Researcher: The target is the ATP synthase epsilon chain: MADTLKLEIVTPESKIYSEDVEMVTLPGSEGEAGIYPNHVPLMTQVQAGEIVVSRDGNEEIVAIGEGFAEVTGEHVAILTDNAANSGDIDEAAAEQAKAKAEQRLQEGGDISEDEARALNQAVLYSQAQIKAKRRKRG

The starting nanobody is: QLQLVESGGGLVQAGGSLRLSCTASGSTNAMGWFRQGPGKEREFVAVISWSGGSIYYVDSVKGRFTISRDNAKNTLYLQMNSLKSEDTAVYYCAAIEPLGSYFSYWGKGTRVTVSS

Structure prediction before any mutation:
Amino acid sequence: MADTLKLEIVTPESKIYSEDVEMVTLPGSEGEAGIYPNHVPLMTQVQAGEIVVSRDGNEEIVAIGEGFAEVTGEHVAILTDNAANSGDIDEAAAEQAKAKAEQRLQEGGDISEDEARALNQAVLYSQAQIKAKRRKRG
Amino acid sequence: QLQLVESGGGLVQAGGSLRLSCTASGSTNAMGWFRQGPGKEREFVAVISWSGGSIYYVDSVKGRFTISRDNAKNTLYLQMNSLKSEDTAVYYCAAIEPLGSYFSYWGKGTRVTVSS
Repeated sequence: MADTLKLEIVTPESKIYSEDVEMVTLPGSEGEAGIYPNHVPLMTQVQAGEIVVSRDGNEEIVAIGEGFAEVTGEHVAILTDNAANSGDIDEAAAEQAKAKAEQRLQEGGDISEDEARALNQAVLYSQAQIKAKRRKRG
Repeated sequence: QLQLVESGGGLVQAGGSLRLSCTASGSTNAMGWFRQGPGKEREFVAVISWSGGSIYYVDSVKGRFTISRDNAKNTLYLQMNSLKSEDTAVYYCAAIEPLGSYFSYWGKGTRVTVSS
């Protein structure tokens, strides 16, 4: 009986989340995507943002950087270079990181397409960290 | 219409190496290699972001395969080392269009056969 799916959130350094969950919401480039048990297989790119996890009647929020989600019927693996549980987030540091990335974008100059994309993802990741620390979703 | 053309497949003995290439006809977002072995469903092998900063591999190829891309040439590569018979498959190049989220463009595939 597949009432849950296994959610894993993995960085190159560690596995920061591994639980059986009822549903997960992914931050796609075109909006949020809800994944339930028995979802059809797919591989998709995710933006920096919030993973919203429904487990045991509660919601948990995990901040992730850009990456990929591999979805199967009973398993979702989030592959990302940055991820943080709310308990590990330093909100002041996230605010500073956001401001720094925004300042660099505003200065413009000879920012490459690659640098601009990285800065935008840093802003999104920092925003997600702040929201996750405040345990709210907007 | 974005087109993807793979090359570099062939017959190789176990322990050997191959390098796959995939040229895209235009700009892409993320790209990746997928494979389908005999009697199996297609699985991802390796994916790489536009910038090259996010790279992920299926566990069975970690340490043996290396994905890379050259955005100036719209070309994706897969260096496959220490090949095993389990790596025998048709390898597909896939891409996400610049503003998309899903791998919606696929090549016709290139066959890799690893003999023992």

Modeller: All structures and binding outcomes here are computed predictions, not assay results.

Researcher: Numbering each chain sequentially, what does W50R in the binder do?

Modeller: The predicted effect is positive, and this mutant becomes the baseline. The tryptophan only brushes target Glu113, Asp114 and Arg117, whereas arginine forms a salt bridge with Asp114. Pairing opposite charges at this helix probably explains the gain.

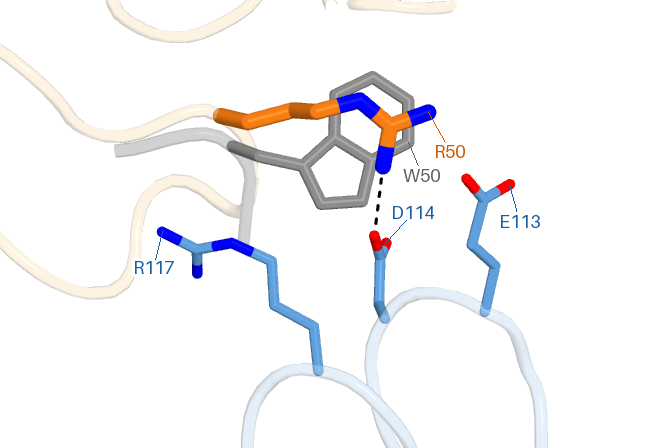
W50R beside target Glu113, Asp114 and Arg117, with the old side chain gray, the new one orange and target residues blue. Throughout, dashed lines are the polar contacts of just the one model drawn; the text goes by what most predictions agree on, which may be fewer bonds.

Researcher: What about N29R, G100R and S101R together?

Modeller: That mutant scores far below the baseline. It has no reliable placement, so its contacts are unknown. Binder Ser101 normally hydrogen-bonds with target Ser29, Thr44 and Gln45, and arginine may not fit there, but any of the replacements could be responsible.

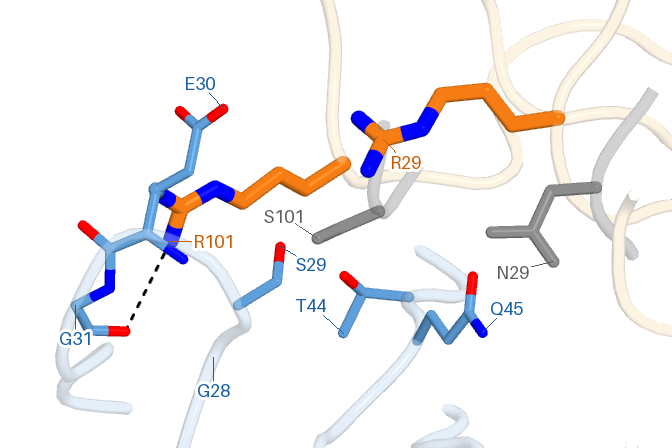
S101R and N29R near target Ser29, Thr44 and Gln45.

Researcher: And N29R with S54K and F103R?

Modeller: These are predicted to weaken binding. The nanobody docks differently, with its Arg29 pairing with target Glu70 and its Lys54 grazing Met43. Binder Phe103 rests against target Met43 and Phe68, but arginine leaves that hydrophobic patch, a loss that may outweigh the new salt bridge.

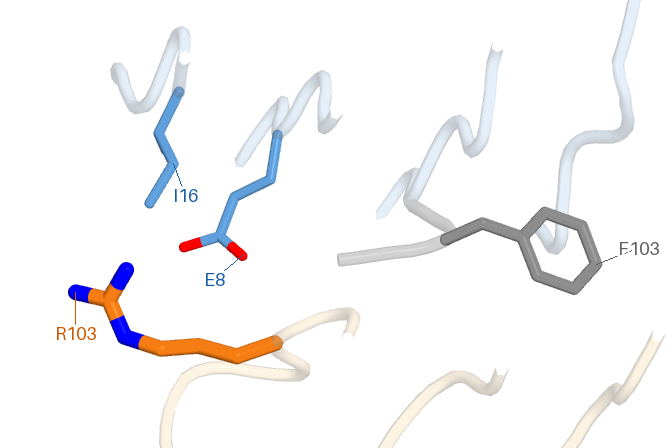
F103R near target Glu8 and Ile16, with the old binder laid onto the new pose.

Researcher: How do A30M and F103S fare?

Modeller: The predicted effect is strongly negative, and no dependable pose emerges. Both original side chains touch target Phe68. Methionine might crowd that ring, while serine offers it little nonpolar surface.

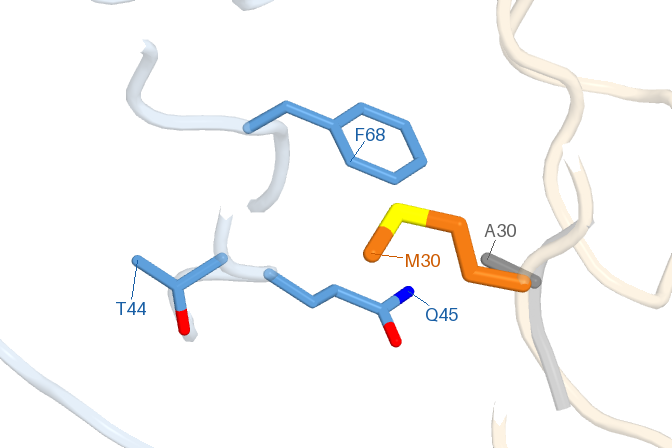
A30M laid onto the earlier pose, near target Thr44, Gln45 and Phe68.

Researcher: What happens with A30G and L99G?

Modeller: This mutant scores above the baseline and replaces it. Binder Gly30 trades alanine's contact with target Phe68 for a backbone hydrogen bond to Gln45. Binder Gly99 bonds through its backbone to target Ser29, whereas leucine only skims Glu30. Small, flexible glycines plausibly let the main chain approach more closely.

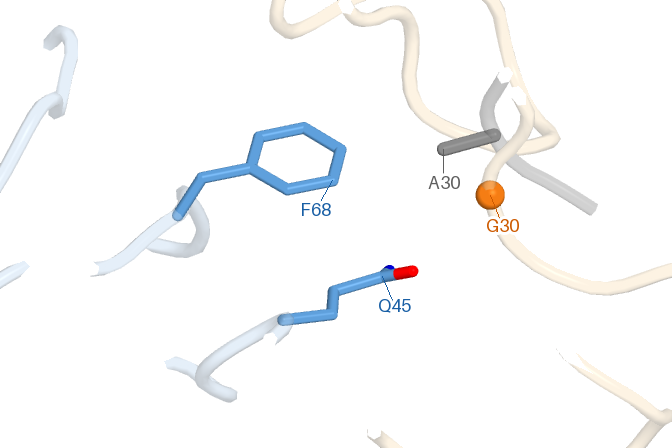
A30G beside target Gln45 and Phe68.

Researcher: What does G53S do alone?

Modeller: The predicted effect is about neutral, so the baseline stands. Glycine hardly reaches target Asp81, and serine only grazes Asp81 and Glu66, with no hydrogen bond from its hydroxyl.

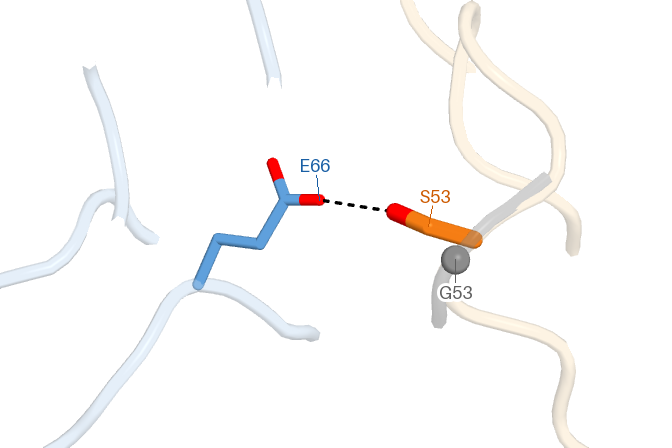
G53S near target Glu66.

Researcher: And G53S combined with S49N and I55K?

Modeller: Together they are predicted to strengthen binding, and all carry forward. Their own contacts don't explain it: positions 49 and 53 remain marginal, and 55 has no lasting partner. The benefit may be indirect, since binder Arg50 now leans on target Arg117 and binder Ser54 bonds to Asp81, although binder Tyr56 loses hydrogen bonds to the target backbone.

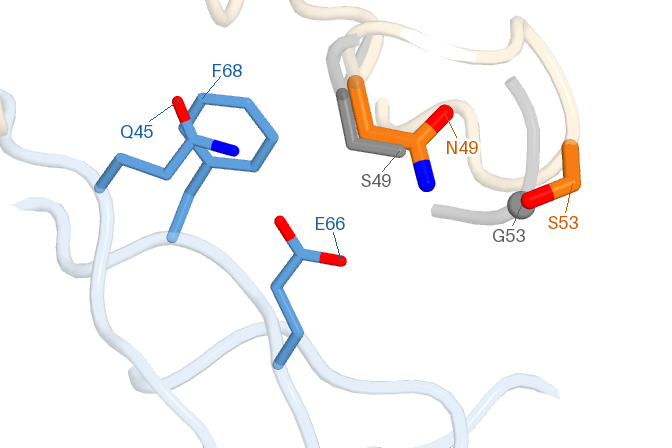
S49N and G53S with target Gln45, Glu66 and Phe68.

Researcher: How about S51N, S54V and Y56H?

Modeller: The predicted effect is positive, making this the baseline. Binder Val54 gives up serine's hydrogen bond to target Asp81 and nestles against Gly67, Phe68, Leu79, Thr80 and Asp81. Binder His56 covers less than tyrosine but keeps target Leu79 and bonds to Glu70. The binder's Asn51 loses contact with Asp114, while its Ser53 now bonds to Asp81. Valine's nonpolar packing may help, though its contribution isn't isolated.

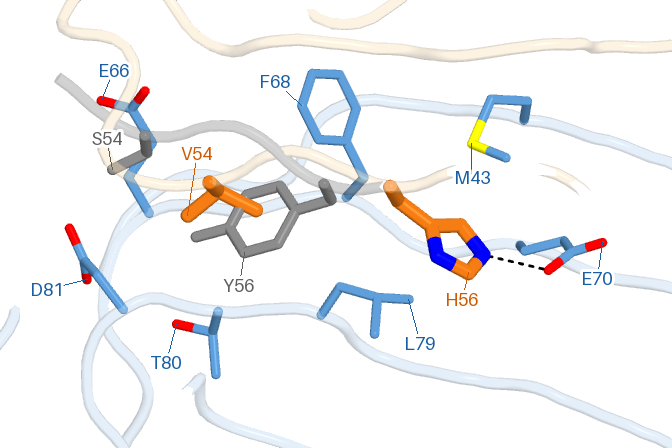
Y56H and S54V among target Phe68, Glu70, Leu79, Thr80 and Asp81.

Researcher: What comes of V47N, V54L and F103S?

Modeller: They score far below the baseline. In a different pose, binder Leu54 and Ser103 make no persistent contact, and Asn47 retains target Phe68 but loses Met43. Polar groups probably suit this greasy patch poorly.

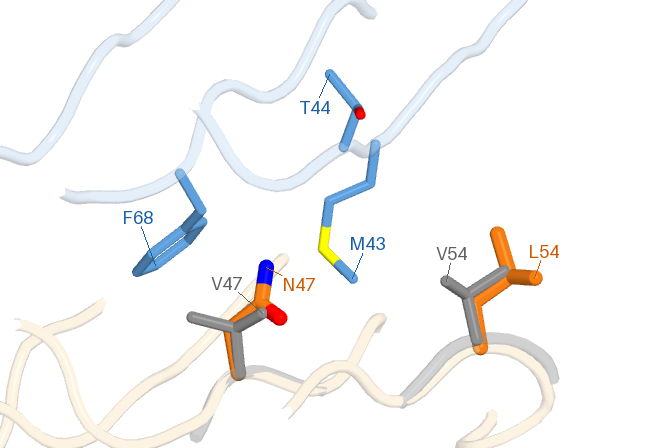
V54L and V47N near target Met43, Thr44 and Phe68, with the old binder laid onto the new pose.

Researcher: And V47W, S53H and G99L?

Modeller: These are predicted to weaken binding greatly, with no trustworthy pose. Each enlarges an interface residue: binder Val47 on target Met43 and Phe68, Ser53 at Asp81, and Gly99 at Ser29. Crowding is a reasonable guess.

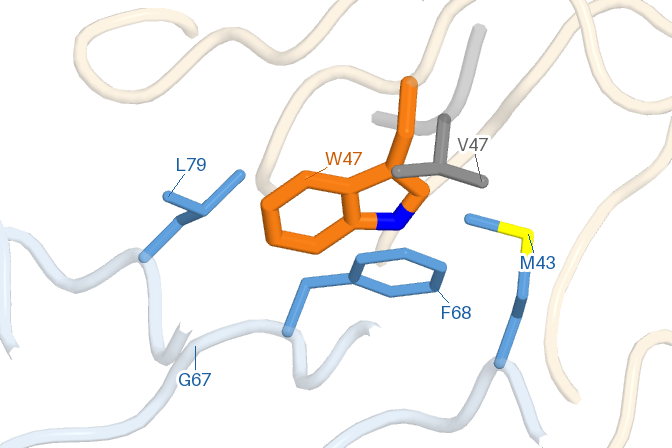
V47W with target Met43, Gly67, Phe68 and Leu79.

Researcher: What do I48L, S53G and I96L do?

Modeller: Their predicted effect is strongly negative. Both leucines keep the isoleucines' contacts, but Gly53 lacks the hydroxyl that bonds to target Asp81. Binder Asn29 and Gly30 also lose their hydrogen bonds to target Gln45, perhaps because the differently branched binder Leu96 disturbs that glutamine.

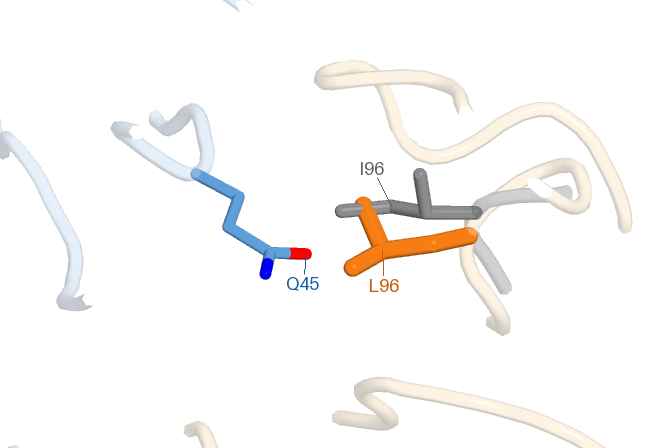
I96L beside target Gln45.

Researcher: How does the mutant with V47I, R50N and S101L compare?

Modeller: It scores far below the baseline. Binder Ile47 keeps valine's partners, but Asn50 loses the salt bridge to target Asp114. Binder Leu101 retains backbone bonds to target Thr44 and Gln45, yet merely lies against Gly28 and Ser29, without serine's side-chain hydrogen bonds. Those polar losses likely matter.

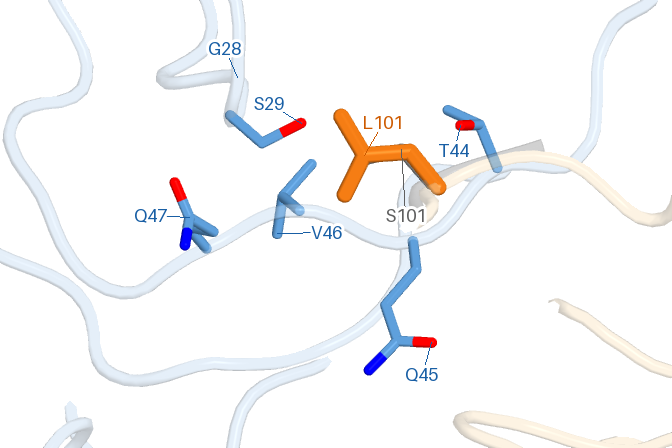
S101L near target Gly28, Ser29, Thr44 and Gln45.

Researcher: What about R50H, H56Y and S101Y?

Modeller: Binding is predicted to weaken sharply. Binder His50 offers target Asp114 a hydrogen bond in place of a salt bridge, and binder Tyr56 loses the bond to Glu70. Binder Tyr101 touches target Ser29 without bonding to it. The rings apparently cannot make up for the missing polar interactions.

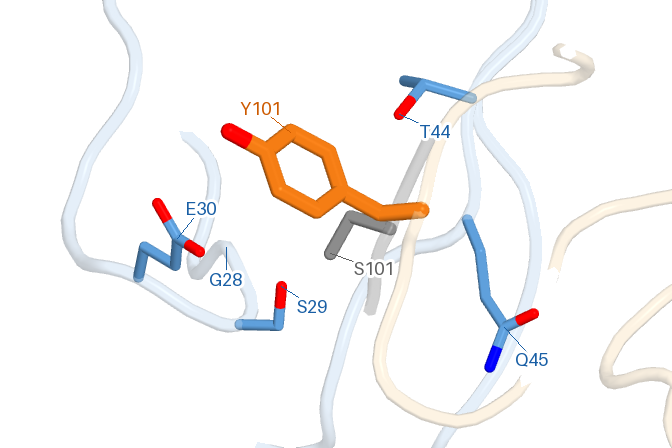
S101Y near target Ser29, Thr44 and Gln45.

Researcher: And G30A, R50F and V54S?

Modeller: The predicted effect is strongly negative. The pose shifts, and binder Ala30 touches target Phe68 instead of bonding to Gln45. Binder Phe50 lies against target Asp114 and Arg117 with no charge to offer, while binder Ser54 exchanges broad packing for a hydrogen bond to Asp81. Each could contribute.

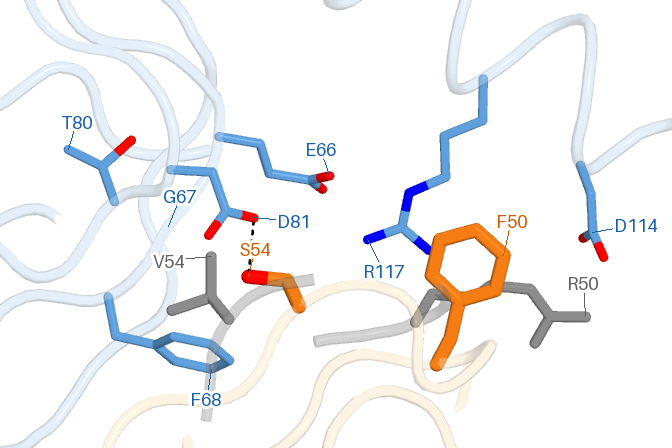
V54S and R50F with target Phe68, Asp81, Asp114 and Arg117.

Researcher: What does V54H do by itself?

Modeller: It scores far below the baseline. Histidine contacts target Glu66 and bonds to Asp81, but abandons Gly67, Phe68, Leu79 and Thr80. Binder Ser53 and His56 also lose their bonds to target Asp81 and Glu70. This replacement isolates position 54 and suggests that a compact nonpolar side chain suits it.

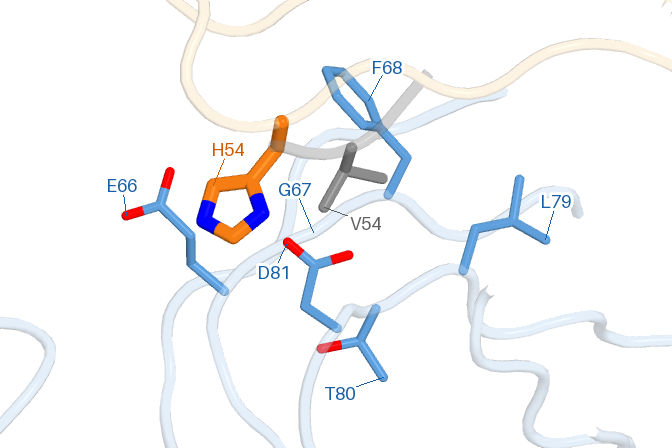
V54H among target Glu66, Phe68, Leu79 and Asp81.

Researcher: How do N29D, N49R and R50P fare?

Modeller: They are predicted to weaken binding greatly. Binder Asp29 and Arg49 form salt bridges with target Arg117 and Glu66, respectively, but Pro50 loses the one to Asp114. Arg49 also approaches the positive Arg117, and binder Val54 slips off target Gly67 and Phe68. The new pairs seemingly don't compensate, and proline may distort the binder's loop.

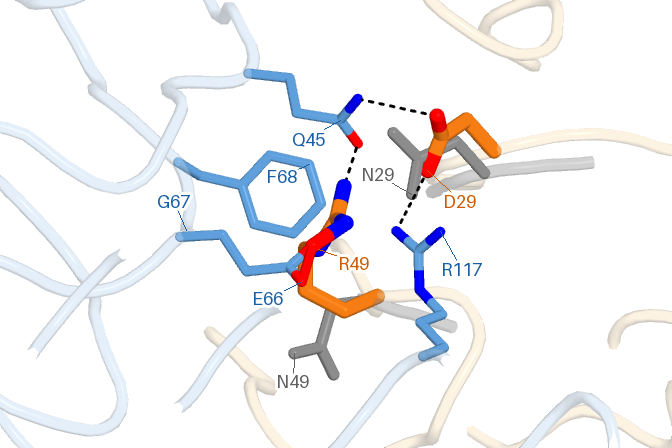
N49R and N29D near target Gln45, Glu66, Phe68 and Arg117.

Researcher: Which design is best overall?

Modeller: The one carrying A30G, S49N, W50R, S51N, G53S, S54V, I55K, Y56H and L99G. It scores far above the start, with a confidently predicted interface: QLQLVESGGGLVQAGGSLRLSCTASGSTNGMGWFRQGPGKEREFVAVINRNGSVKHYVDSVKGRFTISRDNAKNTLYLQMNSLKSEDTAVYYCAAIEPGGSYFSYWGKGTRVTVSS

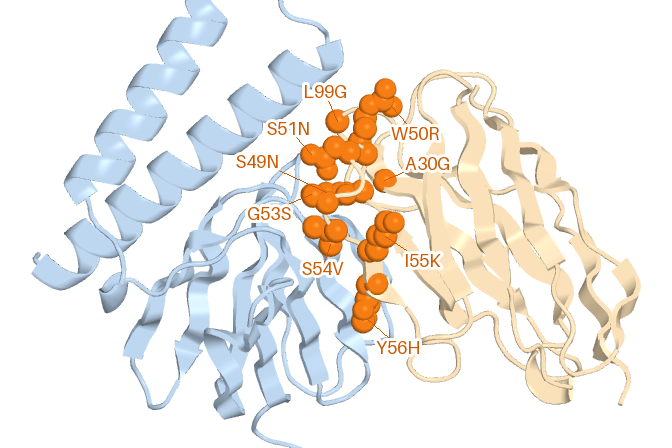
The final complex, with the target pale blue, the binder pale orange and side chains that differ from the start as orange spheres.

Researcher: What does this target want from a binder?

Modeller: The predictions favor nonpolar cover for the target's strand residues Met43, Phe68 and Leu79, supplied by binder Phe44, Val47, Val54 and Phe103. They also favor small residues that hydrogen-bond along target Ser29, Thr44 and Gln45, namely binder Gly30, Gly99 and Ser101. The target's acidic groups take positive or polar partners: binder Arg50 for Asp114, Asn49 for Glu66, Ser53 for Asp81 and His56 for Glu70.

They disfavor bulk at binder positions 30, 99 and 101, polar residues at 47, 54 and 103, and losing the charge at 50. The evidence is most direct at 54, since the other preferences are inferred from combined replacements.